User: The target is ribulose-phosphate 3-epimerase from Flavobacteriales: MKIIAPSMLSSDFGRLIDEIELVNDSNADLFHLDVMDGVFVPNITFGSPILKIFKKFAKKPLDIHLMIINPENYIEKFSSYNPKILTFHLEATKNIRLTLNKIKKFNIKAGLAINPDTPIHDLEPYINEVSMVCLMGVFPGFSGQKFIKKTLMRLKELKKLIEKKKSKALIQIDGGVDLTNTKELSILGANILVSGSCIFKSKNPKSIIDSLKEESNF

The starting minibinder, 89 residues long, is: SADEELEAYVRENYTGAEMQEMLSKFAEVRAEFLARFGDAVRQGRPLEILSPEDQEAYENYQGYLILRLAVQGGQDPVDLKKIFDALFN

Folding the sequences together gives this model.
């Protein structure tokens, strides 16, 4: 079953309650919330205040994606928003296992993300310690970027690693996901599809969410 | 200004204790931010978060900016109050 997580970074923050209620009333499965510190990526998003609003008004689970350096220092803070899953980047810390263990102490599913130029094999030591791998389809930092075609080969490689290590980790694709690539991503083993501008720039976001979820003939 | 627009919206759409609570909080949040970060802003220097109090002032100001965006985006008064309460109450 395909899991759709709208990336709220692409929503209209001047109408945030309306955007949250749009997703609440849709067939989406998760709220994908991007946290950026301006150091790991060249952009800053509103962290705490935005997350407080989602904690209060979202009726679906939160999928928090940390694009911050030294995430181990912030796990308690971001766990306080009661996410279903809390994801950090492998490239953002030397203390990867410590960070994973901190997340799990809060009874939150731990996710590990990698940038497009980070080798899949770097995940091997951790693949049985995570609930999810977030494979970036664009370099992180901005909404609306085009999907990097090499992601398809990297997804195949990640799927093989998960199978080889008999991991239960799910595969999330974040960046550049739209109606043109969801079918192929799903065939190749993606479980969770993060889509932003495809949804929120359309005239009918709920219909786009339904189309993204639609089972394809693989 | 965006500050004046938010305050005008609150005066137009709320009354009594509710209006006074919101306007008082906005003034408090702006004043605390200016007290801690005003020199850095005027000089074009990076903001430094050196204490829990600095962090709180910074986050409260971010919440205030969200309310300014919400007014500009057309959030109605019931939903604006819900956002205010989620941020500050």
């Amino acid at each position: 079953m395909k899991i759709i997580a709208p990336s709220m970074l692409s929503s209209d923050f001047g109408r945030l309650i309306d955007e949250i209620e749009l997703v609440n009333d849709s067939n989406a499965d998760l709220f994908h919330l991007d946290v950026m510190d301006g150091v790991f990526v060249p952009n800053i998003t509103f962290g705490s205040p935005i997350l407080k609003i989602f904690k209060k008004f979202a009726k679906k689970p939160l999928d928090i994606h940390l694009m911050i350096i030294n995430p181990e220092n912030y796990i308690e803070k971001f766990s306080s928003y009661n996410p279903k899953i809390l994801t950090f980047h492998l490239e953002a810390t030397k203390n990867i296992r410590l960070t994973l263990n901190k997340i799990k102490k809060f009874n939150i599913k731990a996710g590990l993300a990698i940038n497009p130029d980070t080798p899949i094999h770097d995940l091997e030591p951790y693949i049985n310690e995570v609930s999810m791998v977030c494979l970036m389809g664009v370099f992180p930092g901005f909404s609306g970027q085009k999907f990097i075609k090499k992601t398809l080969m990297r997804l195949k490689e990640l799927k093989k690693l998960i199978e080889k290590k008999k991991s239960k980790a799910l595969i999330q694709i974040d960046g550049g996901v739209d109606l043109t690539n969801t079918k192929e991503l799903s065939i190749l083993g993606a479980n969770i599809l993060v889509s932003g501008s495809c949804i929120f720039k359309s005239k009918n976001p709920k219909s786009i969410i339904d189309s993204l979820k639609e089972e394809s003939n693989f | 200004s965006a500050d004046e627009e938010l305050e005008a919206y609150v005066r137009e759409n709320y009354t009594g204790a509710e209006m006074q609570e919101m306007l008082s909080k906005f003034a408090e949040v702006r004043a605390e931010f200016l007290a801690r970060f005003g020199d850095a802003v005027r000089q074009g220097r990076p903001l430094e978060i050196l204490s829990p109090e600095d962090q709180e002032a910074y986050e409260n100001y971010q919440g205030y900016l969200i309310l300014r965006l919400a007014v500009q985006g057309g959030q109605d008064p019931v939903d604006l109050k819900k956002i205010f309460d989620a941020l500050f109450n």

Where does it sit?

Model: Its third and fourth helices and their connecting loop face two main stretches of the target: F13 to D18, where a loop enters a helix, and the helical surface from S48 to F57, with K77 nearby. The structures and binding effects are all computed, not measured, and may be mistaken.

User: True or false: K82F would outperform the parent sequence, meaning the best design so far.

Model: False, it is predicted to bind far worse. Binder K82, in helix 4, rests against target F57. Pairing aromatic rings sounds plausible, but this design has no reliable placement on the target, so contacts cannot explain the loss.

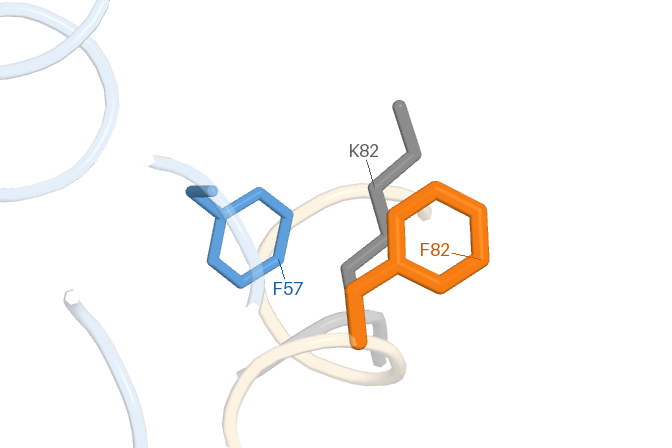
K82F beside target F57, with the old side chain gray, the new one orange and the target residue blue. Each close-up shows one of several predicted models, with close polar atoms joined by dashes; the discussion ignores those that don't recur across predictions.

User: Is G74V a favourable edit?

Model: No, the prediction is strongly unfavourable. The backbone of binder G74 hydrogen-bonds to target R15, and with valine the binding arrangement becomes uncertain. The loop may need a bend that glycine makes easily and branched valine resists.

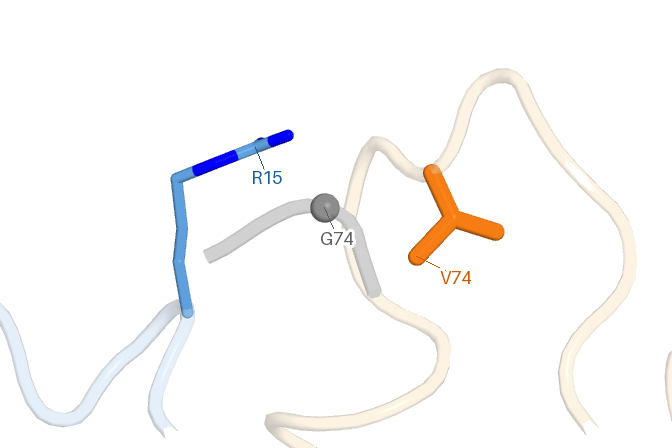
G74V beside target R15.

User: Tell me what G73Q does to affinity.

Model: It sharply lowers predicted affinity. Binder G73 ends helix 3 and also bonds to target R15 through its backbone. No dependable complex emerges with glutamine, perhaps because a side chain disturbs the turn out of the helix.

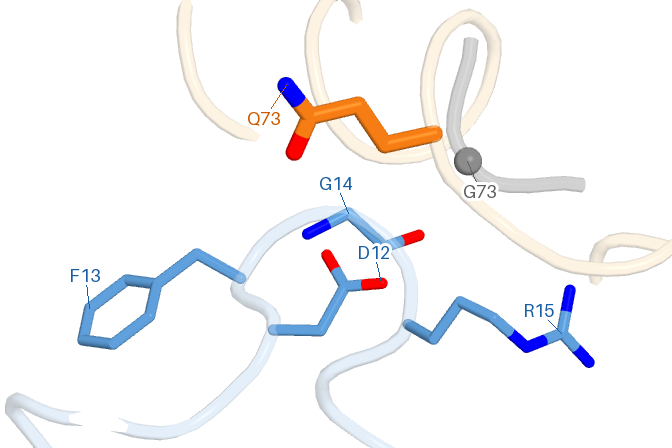
G73Q laid onto the parent's pose, near target D12, F13, G14 and R15.

User: Good or bad for binding: I83M/A86F?

Model: Very bad, by prediction. In helix 4, binder I83 sits against target I17 and I53, and binder A86 against target K56. The edited binder cannot be placed with confidence. A longer methionine or bulkier phenylalanine might crowd this face, but their effects cannot be separated.

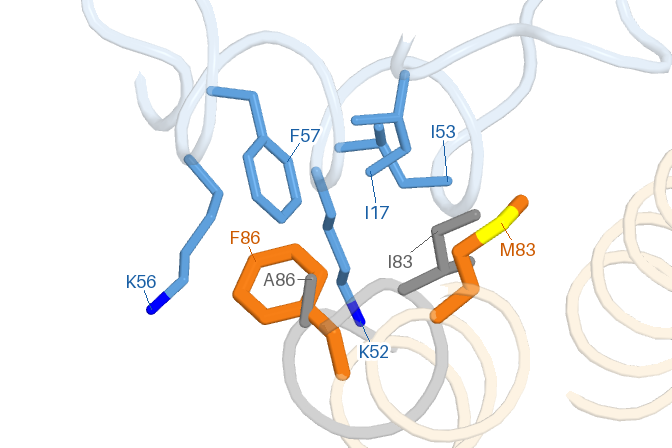
I83M/A86F among target I17, K52, I53, K56 and F57.

User: Estimate whether A70N improves, impairs or maintains binding.

Model: It is predicted to improve binding greatly, and this design becomes the parent sequence. Binder A70, in helix 3, only grazes target G14. Asparagine settles against G14 and hydrogen-bonds to the target backbone at F13, R15 and L16. Its amide can both donate and accept hydrogen bonds, which probably suits this loop's exposed backbone. Meanwhile, target I53 trades contact with binder I66 for binder A86.

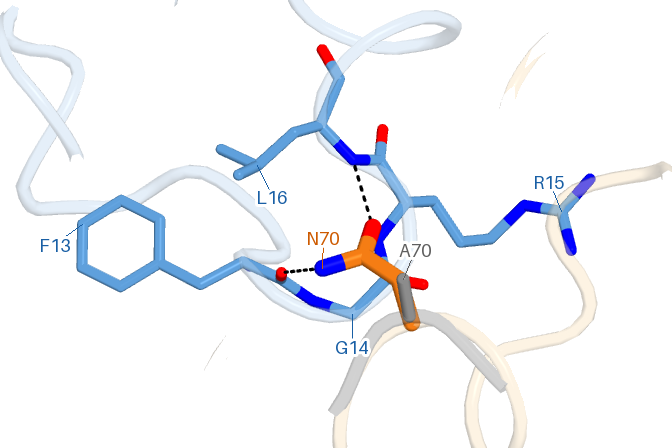
A70N beside target F13, G14, R15 and L16.

User: Rate G63S as an edit for binding.

Model: Neutral, according to the prediction, so it is not kept. Glycine and serine at this helix 3 position both merely brush target P49. Binder N70 gains contact with target L16, while binder E59 and A86 lose their packing against target S48 and I53, respectively. These shifts may roughly cancel.

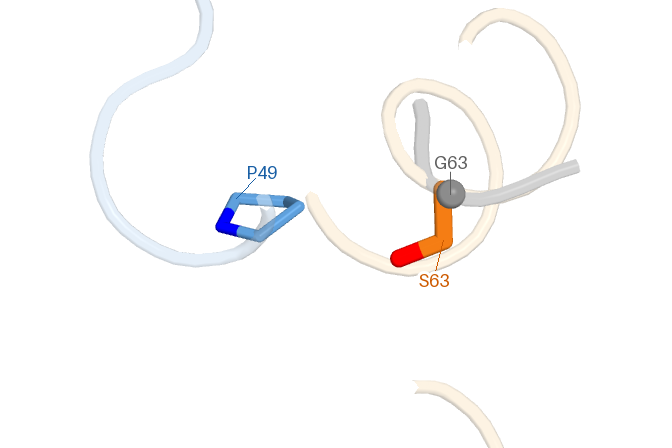
G63S beside target P49.

User: True or false: G74S would outperform the parent sequence.

Model: False, it is expected to underperform badly. The parent's backbone bond from binder G74 to target R15 gives way to an uncertain complex. Since even small serine fares poorly, as valine does, glycine's backbone freedom probably matters here.

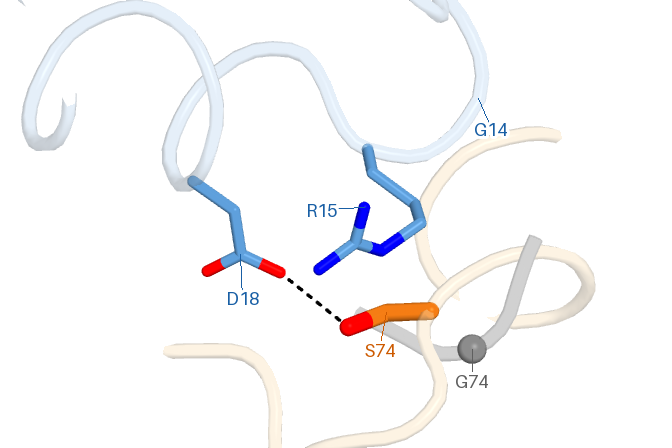
G74S near target G14, R15 and D18.

User: Could you say whether E59R is favourable?

Model: It is highly unfavourable in the modelling. Binder E59, in helix 3, lies against target S48 and forms a salt bridge with target K77. The arginine design finds no convincing position, plausibly because reversing the charge turns attraction to that lysine into repulsion.

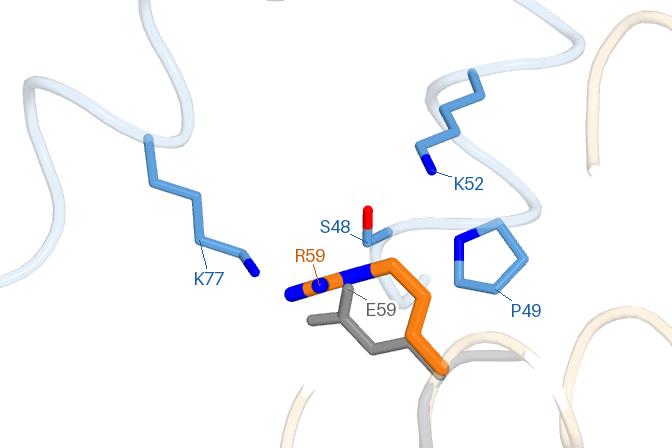
E59R laid onto the parent's pose, near target S48, P49, K52 and K77.

User: What does G63S/G74S do to affinity?

Model: It lowers computed affinity steeply. In the parent, binder G63 skims target P49 and binder G74 bonds to target R15; with both serines, no placement is trustworthy. G74S is the likely cause, since it is damaging alone whereas G63S is neutral.

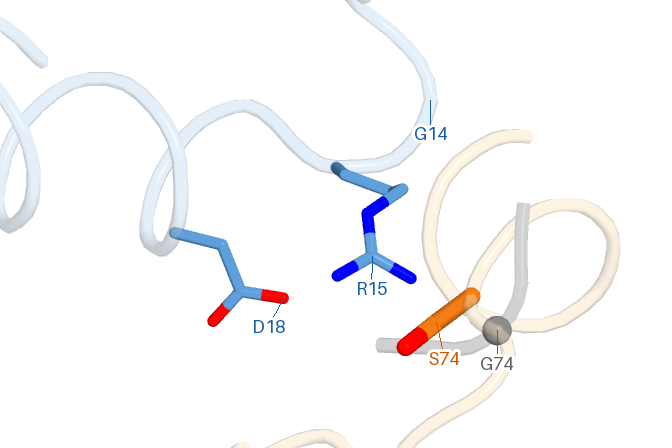
The G74S edit of G63S/G74S, near target G14, R15 and D18.

User: Is D79A/K82M good or bad for binding?

Model: Good, as predicted binding improves, and both edits join A70N in the parent sequence. In helix 4, alanine keeps binder D79's contact with target I17 while removing a negative charge near target D18. Methionine keeps binder K82's contact with target F57, offering an uncharged chain more flexible than the phenylalanine tried earlier.

Less repulsion or better hydrophobic packing could explain the gain, but neither edit is tested alone. Binder Q75 also gains a bond to the backbone of target D18, although binder D76 now brings its own negative charge near that residue.

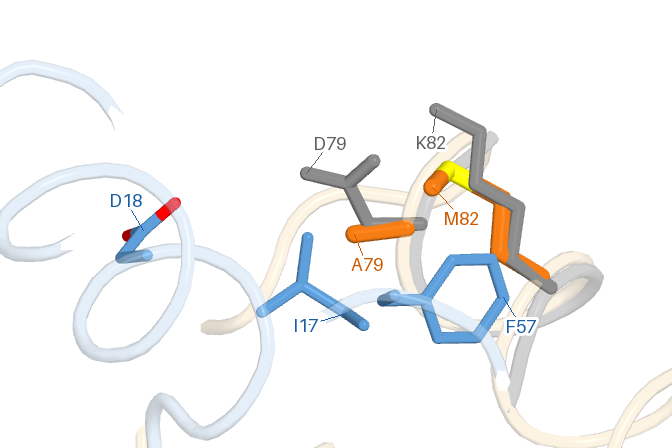
D79A/K82M beside target I17, D18 and F57.

User: Would you estimate that Q62G/N70E improves, impairs or maintains binding?

Model: It is expected to impair binding severely. Binder Q62 leans on target P49, which glycine hardly reaches. Glutamate at binder position 70 touches target G14, R15 and L16, but keeps a backbone hydrogen bond only to L16. Binder L69 also loses its packing against target F13 and G14, as does binder Q75 against target R15.

Glutamate's charged side chain cannot donate hydrogen bonds as asparagine does, and glycine may loosen helix 3, so either edit could contribute.

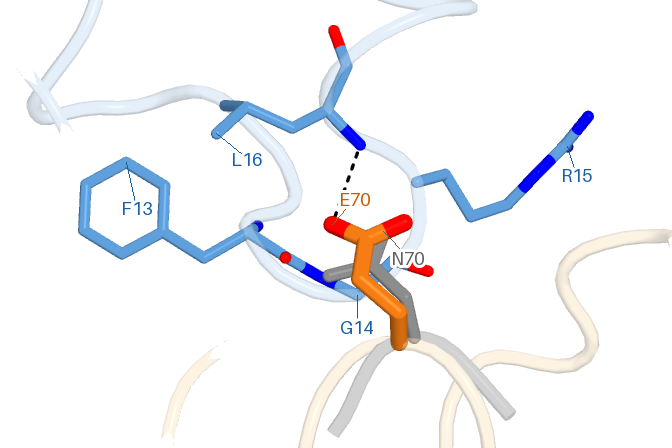
The N70E edit of Q62G/N70E, beside target F13, G14, R15 and L16.

User: How do you rate L87M?

Model: Harmful, the prediction suggests, so leucine stays. Both side chains at this helix 4 position meet target P49 and I53, and binder M82 even gains contact with target I17. The contacts do not explain the decline, though branched leucine may fit more snugly.

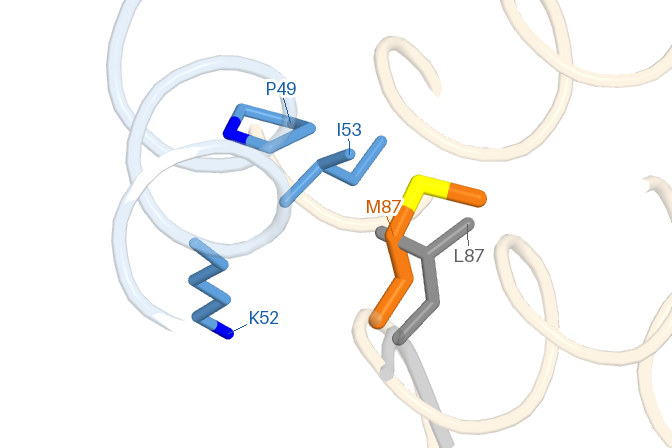
L87M beside target P49, K52 and I53.

User: True or false: G73Y would bind better than the parent sequence.

Model: False, its modelled binding is far worse. Tyrosine keeps the backbone bond to target R15 and adds contact with target G14. However, binder Q75 loses its packing against target I17 and its bond to the backbone of target D18. Accommodating the ring may displace the binder's loop.

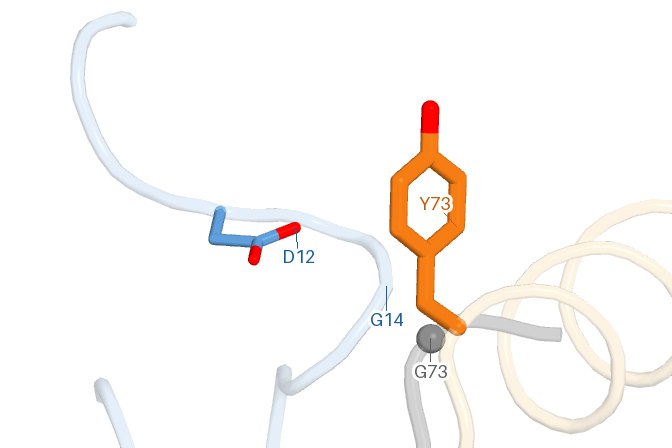
G73Y near target D12 and G14.

User: Is Q55L favourable for binding?

Model: Yes, it is predicted to be favourable, and it enters the parent sequence. Binder Q55, in helix 3, scarcely reaches target K77, and leucine makes no consistent target contact. The interface therefore offers no clear explanation; leucine might instead steady the helix.

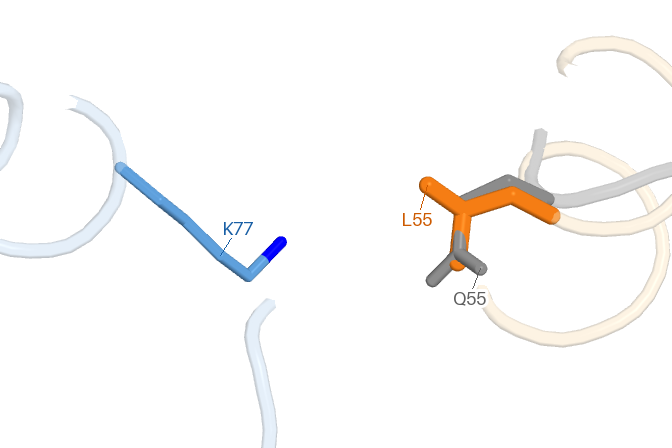
Q55L shown with target K77.

User: Tell me how G73P affects affinity.

Model: It greatly lowers predicted affinity. Proline loses glycine's backbone bond to target R15 and has no lasting target contact. Binder N70 loses its bond to the backbone of target R15, while binder Q75 loses its packing there and its bond to the backbone of target L16. A new bond from binder Q72 to the backbone of target G14 apparently cannot compensate. Proline's rigid ring probably distorts a turn that also tolerates neither glutamine nor tyrosine.

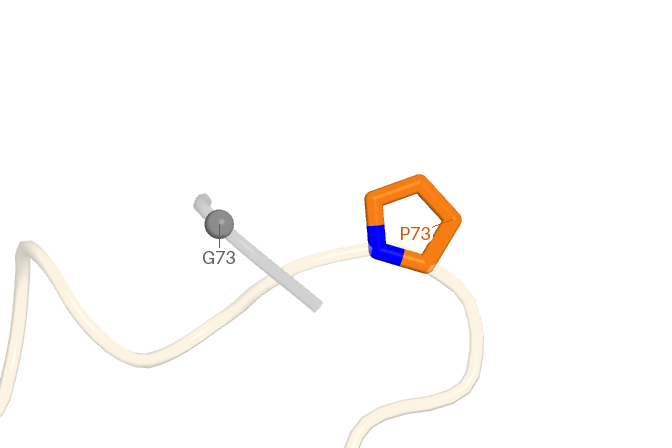
G73P, with the parent binder laid onto the new pose.

User: Which design is best overall?

Model: A70N/D79A/K82M/Q55L, which has a confidently modelled interface and is predicted to bind far better than the start. Its sequence is: SADEELEAYVRENYTGAEMQEMLSKFAEVRAEFLARFGDAVRQGRPLEILSPEDLEAYENYQGYLILRLNVQGGQDPVALKMIFDALFN

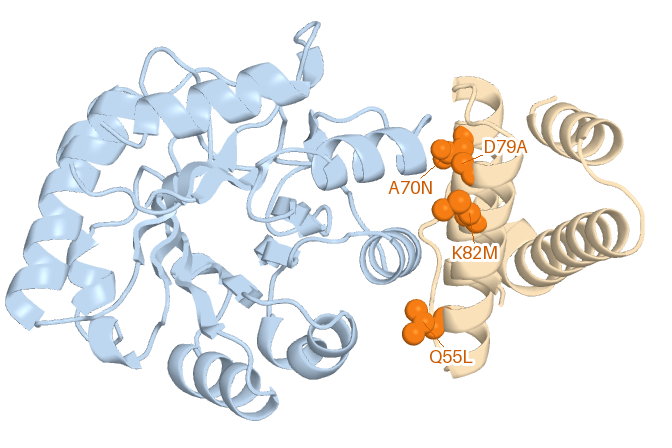
The whole final complex, with the target pale blue, the binder pale orange and the side chains that differ from the start as orange spheres.

User: What does this target want from a binder?

Model: The predictions favour hydrogen bonding along target F13 to D18, supplied by amide side chains at binder N70 and Q75 and by the backbones of binder G73 and G74. Alongside, they favour a nonpolar face of binder I66, A79, M82, I83, A86 and L87 over target I17, P49, I50, I53 and F57, with binder L69 covering target F13 and G14. An acidic residue at binder position 59 complements target K77, and leucine is preferred to glutamine at binder position 55, outside the steady contacts.

They argue against replacing either glycine at 73 or 74, reversing the charge at 59, or placing phenylalanine at 82 or methionine at 87. The pairs I83M/A86F and Q62G/N70E are also predicted to weaken binding greatly.